Mutating a minibinder against a Limosilactobacillus head-tail connector protein

The target is a head-tail connector protein from Limosilactobacillus, or possibly one domain of it: MKEGLEMATIDEDLASFKAALVLDYITDDDSQLIKGYITTAQSYVQNAVDPAADLTKYPQYRFAYLMLAESWYLNRDVDMEKTPYQVLSCIQQLRGFIGVKP

The starting binder has 91 residues: SKAKLRRLIDELEAAIERAEKSGGEDNIRELSDALVNLAVALVFYFPDDPEIEREMMRFLMEMQRGDVDAAFLEELREALKSIRELIAEDD

Structure prediction before any mutation:
């Protein structure tokens, strides 16, 4: 079945990322770096909520992984250890929907 | 539901006012929570309008990226005014 919310493509995610950060002049290498952060952030959020659950039908999933990727990208030159507050809030909401209680 | 959306809009407007009066970290976090809650509700209420999700995601990423300033809060207010009108017309 193909029913449910349309999952954003990596190119749509990249476009949203670039628009939010006003990235007018980026190289192909920078674009690949950003896609890597997005893909990794998707995995991070998936595993933080439930590795087996389908998160694509919850808007909080895309909000969380794009905000996480943004944070990693903006802080890529420093040692950053904390997940941003708003990403954690989205993860907690997703856990509630899947039935994983803190 | 339309009543839940109006409550969430009211909460976000109140959070905007608090952020304007004092931009402390607690007020910014409350603003963020209110925006996420409204954004999620709007995506579910208007599932056939992908521009809603795109605009909400833009606000969320801009807020996380940097300082919440007067221009950002004004833009958010204008968006809320438009959303109230859209909800009123959906009857």
């Amino acid at each position: 079945m193909k029913e449910g919310l349309e999952m954003a493509t990596i190119d749509e995610d990249l476009a949203s990322f670039k628009a939010a950060l006003v990235l007018d002049y980026i190289t192909d290498d920078d674009s690949q770096l950003i896609k890597g952060y997005i893909t990794t952030a998707q995995s991070y959020v998936q595993n933080a909520v439930d590795p087996a659950a389908d998160l694509t039908k919850y808007p909080q999933y895309r909000f969380a992984y794009l905000m996480l990727a943004e944070s990693w990208y903006l802080n890529r030159d420093v040692d950053m250890e904390k997940t941003p507050y708003q990403v954690l809030s989205c993860i907690q909401q997703l856990r509630g929907f899947i039935g994983v209680k803190p | 539901s339309k009543a839940k959306l109006r409550r969430l809009i009211d909460e976000l407007e109140a959070a905007i006012e608090r952020a304007e009066k004092s931009g402390g970290e607690d007020n910014i976090r409350e603003l963020s929570d209110a925006l996420v809650n409204l954004a999620v509700a709007l995506v579910f209420y208007f599932p056939d309008d992908p521009e809603i999700e795109r605009e909400m995601m833009r606000f969320l990423m801009e807020m996380q990226r940097g300082d919440v300033d007067a221009a950002f809060l004004e833009e958010l207010r204008e968006a809320l005014k438009s959303i109230r009108e859209l909800i009123a017309e959906d009857d």

The site is largely helical. Binder helix 2 lies along target Pro59, Phe63, Tyr85, Gln86, Cys90 and Gln93. Helix 3 also meets target Phe63 and extends over Phe17, Ala20, Leu66, Met67 and Glu70. All structures and changes in binding are computed, and none is confirmed by measurement. Each design is made from and compared with the best so far, the incumbent.

Design 1. Leu60→Lys and Met61→Ala alter neighbors on helix 3. Leu60 rests on target Phe63, and Met61 on target Phe17, Ala20 and Glu70. If tested, the pair is expected to come out far behind the incumbent. No reliable pose emerges. Adding charge beside an aromatic ring and shortening a packed side chain could each be costly.

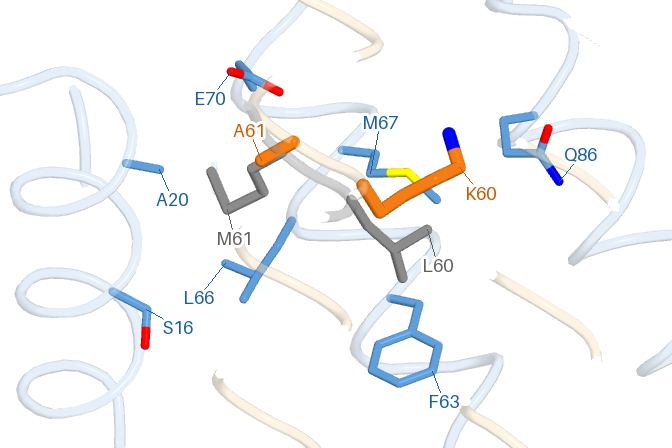
Leu60→Lys and Met61→Ala, laid onto the earlier pose near target Ala20, Phe63 and Met67, with old side chains gray, new ones orange and target residues blue. Here and below, any dashes link polar atoms that lie close in one sampled model; the discussion ignores those that don't recur across predictions.

Design 2. Leu60→Tyr again replaces the leucine on target Phe63, while Glu62→Gln neutralizes a residue that grazes target Ala20. The model says the interface weakens greatly. The binder's placement is uncertain. Since Glu62 is peripheral, the bulky, polar-tipped tyrosine is the likelier cause.

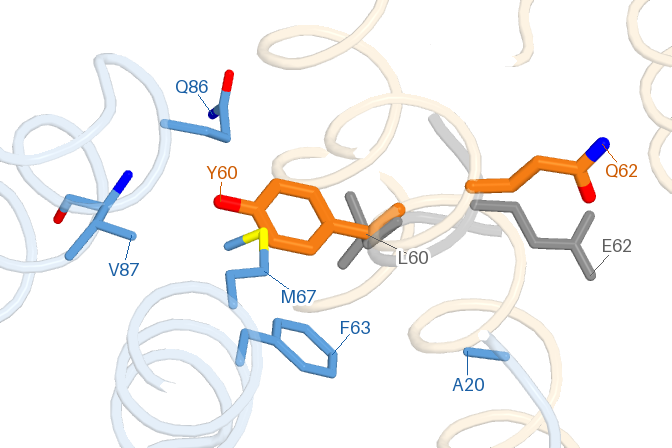
Leu60→Tyr and Glu62→Gln, laid onto the earlier pose near target Ala20, Phe63 and Gln86.

Design 3. Met61→Phe puts a ring where methionine meets target Phe17, Ala20 and Glu70. In predicted binding, this design is inferior to the incumbent. Its pose is unresolved. Both residues are hydrophobic, so in this background a rigid ring may fit less readily than a flexible chain.

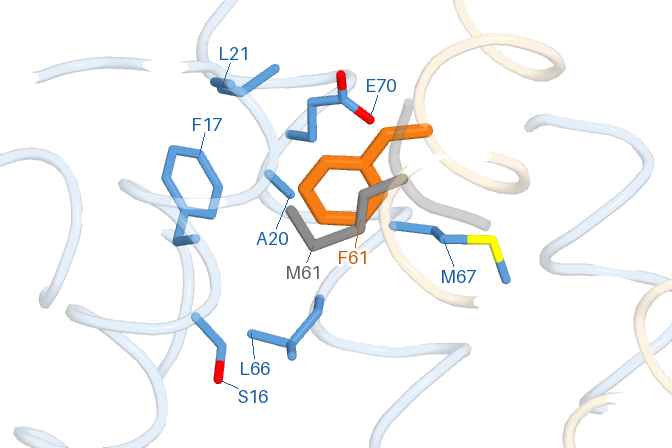
Met61→Phe beside target Phe17, Ala20 and Glu70.

Design 4. Asn37→Met replaces a helix 2 residue hydrogen-bonded to target Gln93. Arg65→Val replaces one on helix 3 that bonds to the backbone of target Ala20 and touches Leu21 and Leu74. The computed verdict is strongly unfavorable. No dependable complex results, perhaps because neither new side chain can donate the lost hydrogen bonds.

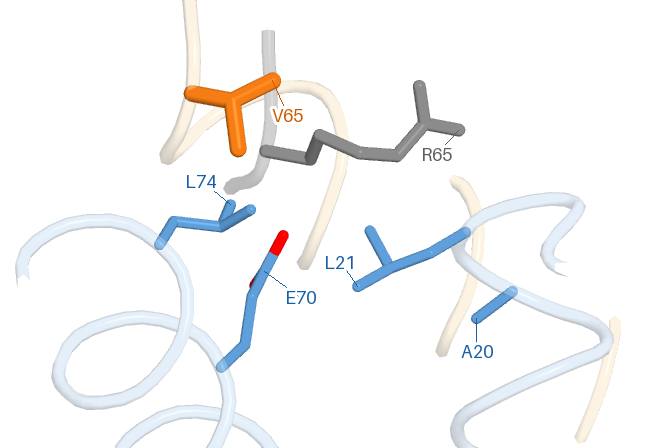
Arg65→Val near target Ala20, Leu21 and Leu74.

Design 5. Arg29→Lys changes the helix 2 residue lying on target Tyr85, and Met57→Phe the helix 3 residue against target Phe63 and Leu66. Predicted engagement is greatly reduced. The pose is in doubt. Lysine keeps the charge, so suspicion leans toward the ring at 57.

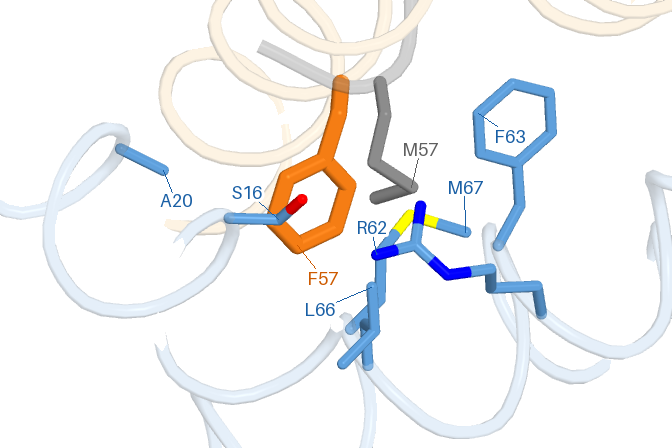
Met57→Phe near target Phe63, Leu66 and Met67.

Design 6. Ala39→Gly removes a helix 2 methyl group that touches target Phe63. The variant is expected to bind about as well as the incumbent, which stays. Glycine hardly reaches the ring, suggesting that the methyl contributes little.

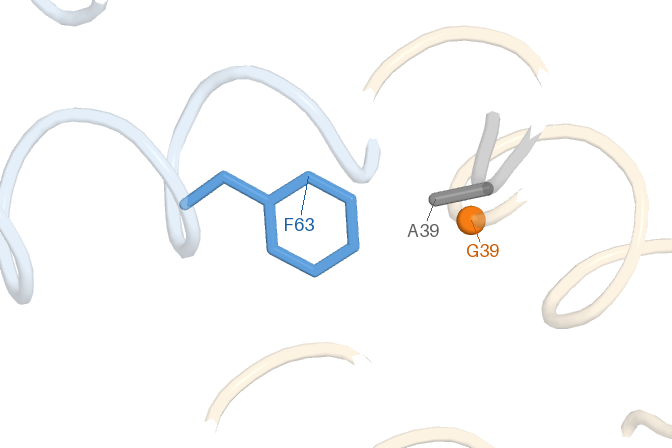
Ala39→Gly beside target Phe63.

Design 7. Glu53→Asp shortens a helix 3 acid resting against target Phe63. If tested, it should come out level with the incumbent, by prediction, and it is not kept. Aspartate forms a salt bridge with target Arg62. Binder Val43 gains contact with target Leu5, and binder Arg58 with target Ala20, but binder Asn37 loses its bond to target Gln93. These changes may cancel.

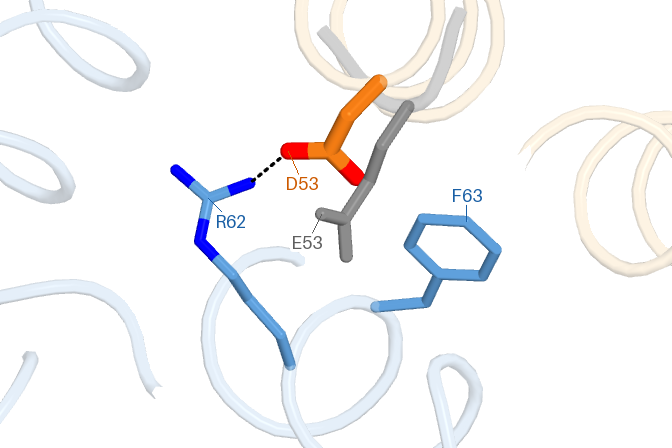
Glu53→Asp beside target Arg62 and Phe63.

Design 8. Met57→Gln places an amide where methionine meets target Phe63 and Leu66. According to the model, the interface weakens. No trustworthy pose is found. Glutamine is similar in length, so its polarity probably suits this hydrophobic patch poorly.

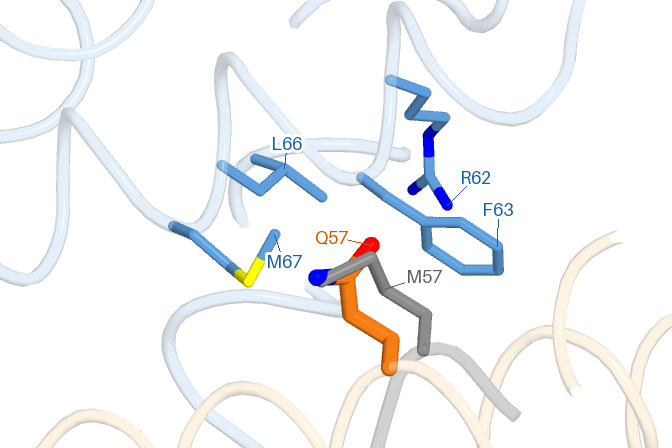
Met57→Gln near target Phe63 and Leu66.

Design 9. Met61→His brings an imidazole to the position touching target Phe17, Ala20 and Glu70. In predicted binding it is far inferior to the incumbent, and its placement is unclear. Histidine fares worse than phenylalanine, plausibly because it adds polarity to rigidity.

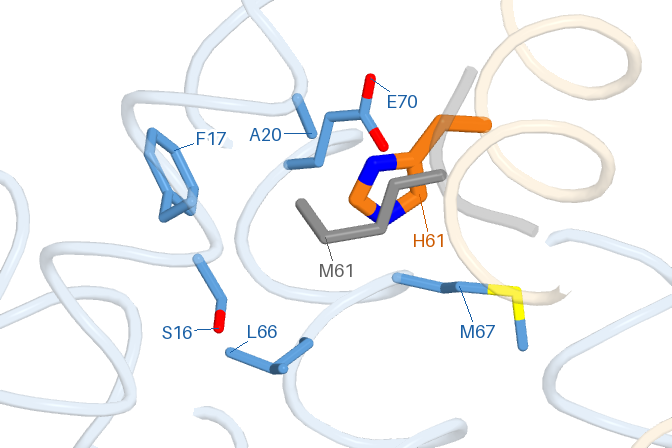
Met61→His near target Phe17, Ala20 and Glu70.

Design 10. Arg29→Asn exchanges the long cation on target Tyr85 for a short, neutral amide. The computed call is favorable, and this design becomes the incumbent. Asparagine still lies against the tyrosine, so the contacts do not explain the gain.

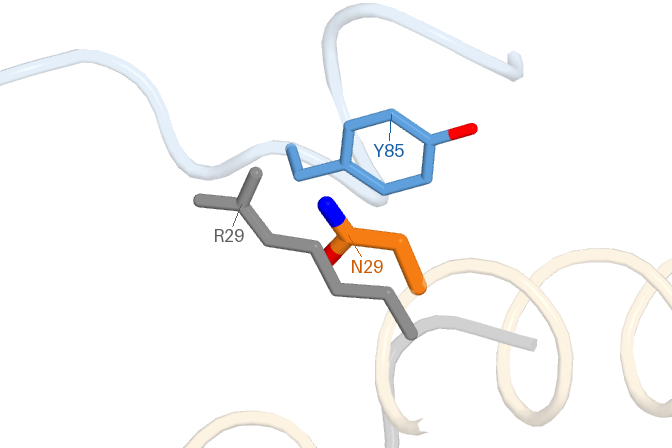
Arg29→Asn beside target Tyr85.

Design 11. Glu53→Asp is paired with Met61→Ala. In the new incumbent, Glu53 forms a salt bridge with target Arg62, and Met61 still meets target Phe17, Ala20 and Glu70. Modelled engagement falls sharply. Aspartate keeps the bridge, but Ala61 reaches only target Ala20. Binder Leu60 shifts from target Phe63 to Met67, and contacts with target Cys90 and Gln93 disappear. Since aspartate alone was neutral earlier, the truncated methionine is probably responsible.

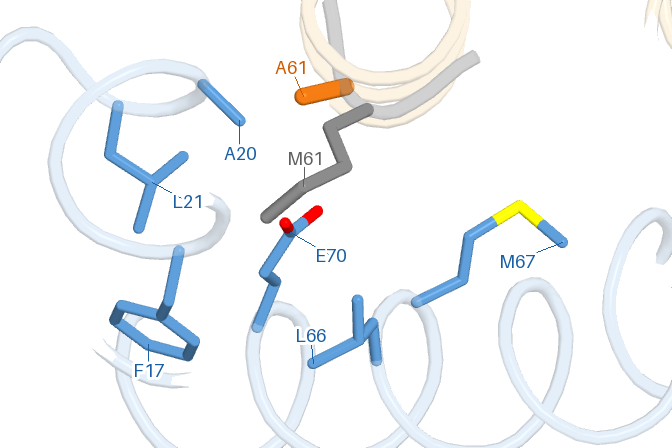
Met61→Ala near target Phe17, Ala20 and Glu70.

Design 12. Ala39→Thr adds a branched side chain beside target Phe63, and Val43→Gly removes one that covers target Pro59. The variant is predicted to bind much worse. The model cannot place it reliably. Threonine may crowd the ring, while glycine gives up packing and may loosen helix 2.

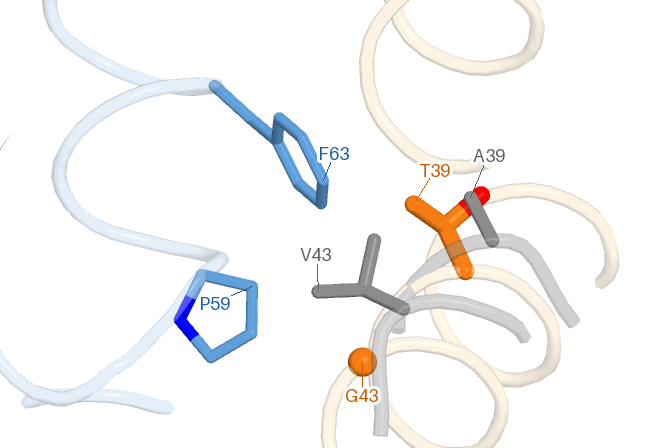
Ala39→Thr and Val43→Gly near target Pro59 and Phe63.

Design 13. Ala39→Tyr enlarges the residue on target Phe63, and Arg58→Lys alters one on helix 3 that touches target Ala20. If tested, the pair is expected to trail the incumbent badly. Its pose is uncertain. With glycine tolerated, limited room at 39 is a reasonable guess, though both larger residues came with other mutations.

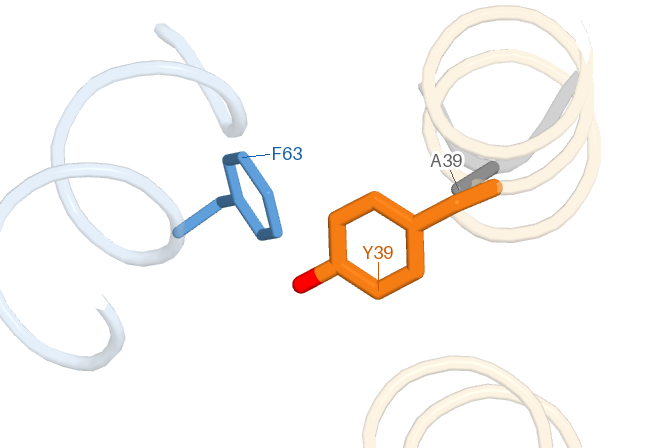
Ala39→Tyr beside target Phe63.

Design 14. Asp33→Ser shortens a helix 2 residue that lies on target Tyr85 and hydrogen-bonds to both it and target Ser89. The model says the interface weakens greatly. Serine keeps only the bond to Tyr85. Binder Val36 also loses target Cys90, and binder Val40 loses target Pro59. The carboxylate may anchor the helix by bridging hydroxyls that serine cannot span.

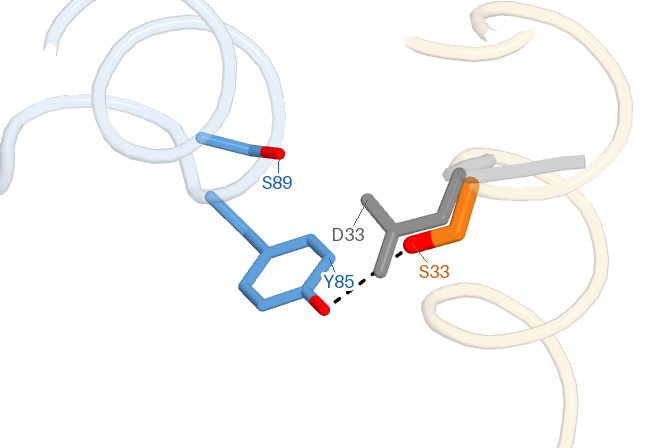
Asp33→Ser beside target Tyr85 and Ser89.

Design 15. Val40→Ala trims a helix 2 residue touching target Pro59, Gln60 and Phe63. Met57→Leu changes one now touching target Phe63, Leu66 and Met67. In predicted binding the pair is superior, and it becomes the incumbent. Ala40 retains only target Pro59, while Leu57 retains target Phe63 and Leu66. The contacts thin out, so they do not account for the gain. More compact side chains may let the helices seat better, but neither mutation can be credited alone.

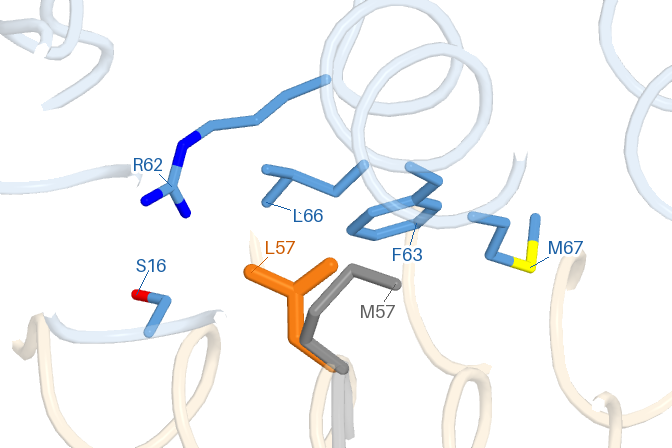
Met57→Leu near target Phe63, Leu66 and Met67.

Design 16. Leu57→Phe replaces the leucine on target Phe63 and Leu66, and Glu62→Arg reverses a charge that skims target Ala20. The computed call is strongly unfavorable. Phe57 keeps target Leu66 but trades Phe63 for Ser16 and Ala20, and the new arginine finds no lasting partner. Binder Met61 moves from target Phe17 to Met67. As in design 5, the ring may be too bulky, though the charge reversal could also matter.

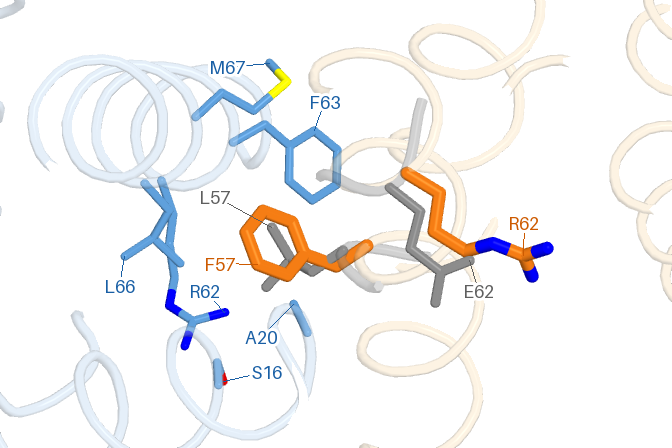
Leu57→Phe and Glu62→Arg near target Ser16, Ala20, Phe63 and Leu66.

Design 17. Ser32→Phe replaces a helix 2 residue hydrogen-bonded to target Gln86, and Met61→Phe again replaces the methionine on target Phe17, Ala20 and Glu70. Predicted engagement is comparable to that of the incumbent, which stays. Phe32 spreads over target Met67, Tyr85, Gln86, Ser89 and Cys90. Phe61 keeps the old partners and adds target Leu21, Leu66 and Met67, while binder Arg65 loses its bond to the target backbone. Given design 3, a gain at 32 may be offsetting a cost at 61.

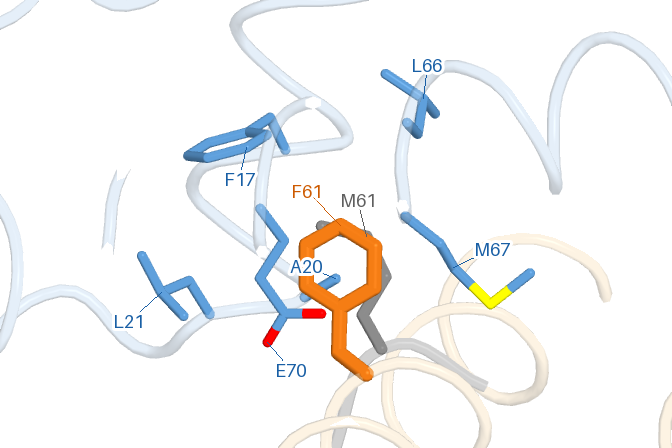
Met61→Phe among target Phe17, Ala20, Leu21, Leu66, Met67 and Glu70.

Design 18. Phe44→Leu shrinks a helix 2 residue now spanning target Leu5 and Pro59. Leu60→His changes one that touches target Phe63 and bonds through its backbone to target Gln86. The variant is expected to bind worse. Leu44 reaches only Pro59, and His60 touches target Phe63 and Met67 without the backbone bond. Lost reach at 44 and added polarity at 60 are both plausible causes.

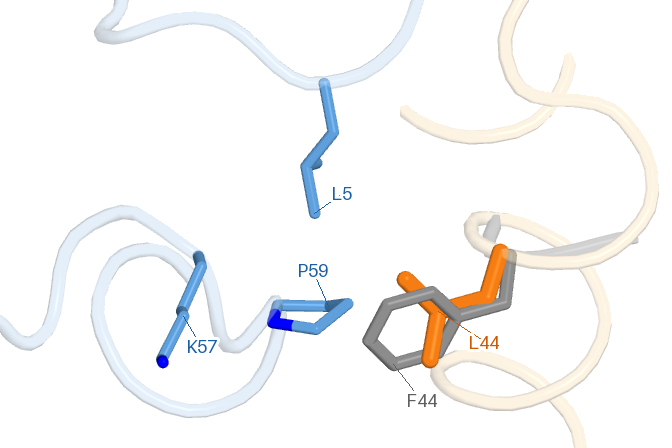
Phe44→Leu near target Leu5 and Pro59.

Design 19. Ser32→Phe again replaces the serine bonded to target Gln86, this time with Arg54→Ile, at a helix 3 position lacking any stable target contact. If tested, the pair is predicted to come out ahead, and it becomes the incumbent. Phe32 covers target Met67, Gln86, Ser89 and Cys90, and Ile54 meets target Ala19. Binder Val36 shifts from target Cys90 to Phe63, binder Leu57 leaves target Phe63 for Ser16 and Ala20, and binder Met61 loses target Ala20. Added hydrophobic burial probably helps, though neither mutation is isolated.

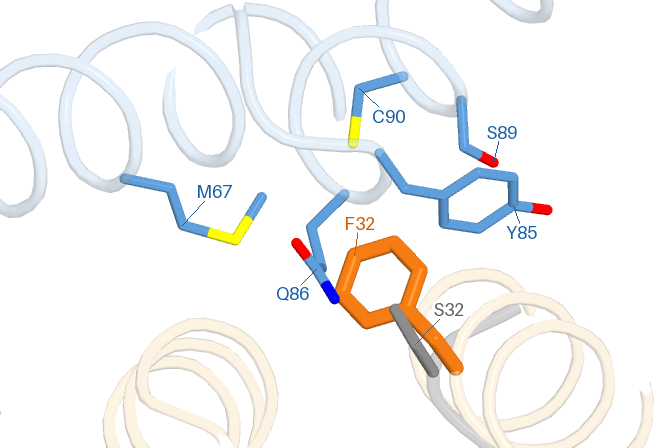
Ser32→Phe near target Met67, Gln86, Ser89 and Cys90.

Design 19 is the best overall, carrying Arg29→Asn, Ser32→Phe, Val40→Ala, Arg54→Ile and Met57→Leu. Its interface is modelled with confidence, and its predicted binding is far better than at the start.

The final sequence is: SKAKLRRLIDELEAAIERAEKSGGEDNINELFDALVNLAAALVFYFPDDPEIEIEMLRFLMEMQRGDVDAAFLEELREALKSIRELIAEDD

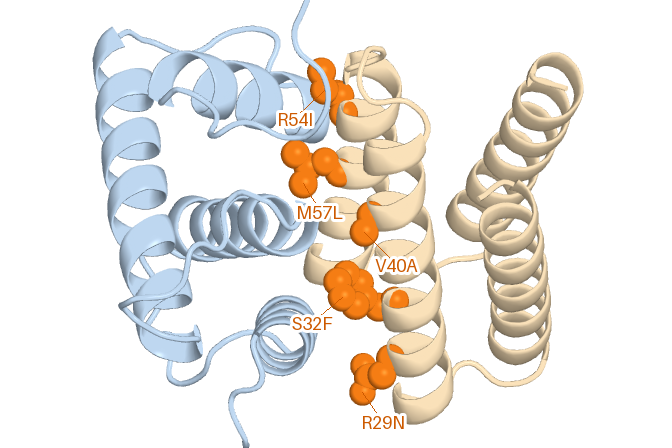
The final complex, with the target pale blue, the binder pale orange and side chains that differ from the start as orange spheres.

The predictions favor a binder that covers this target's hydrophobic center with moderately sized nonpolar side chains. On helix 3, that means Leu57 against target Leu66, Leu60 against target Phe63, and flexible Met61 against target Phe17, Leu21 and Met67. On helix 2, they favor a small residue at 39, with Val43 and Phe44 over target Pro59. Phe32 near target Cys90 and Ile54 on target Ala19 are supported as a pair, as are Ala40 and Leu57.

Among polar positions, they favor Asp33 bridging target Tyr85 and Ser89, and asparagine over arginine at 29. Either acid serves at 53, opposite target Arg62. The hydrogen bonds from binder Asn37 to target Gln93 and from binder Gln64 to target Met67 and Glu70 persist, and binder Arg65 ends in a salt bridge with target Glu70, although none of these residues is mutated alone.

The predictions argue most directly against shortening Asp33 to serine and against polar residues at 57 or 61. Alanine at 61 also looks costly, and phenylalanine there offers no predicted advantage. Less certainly, since the evidence comes from paired mutations, they discourage a ring at 57, bulk at 39 and polar replacements for Leu60.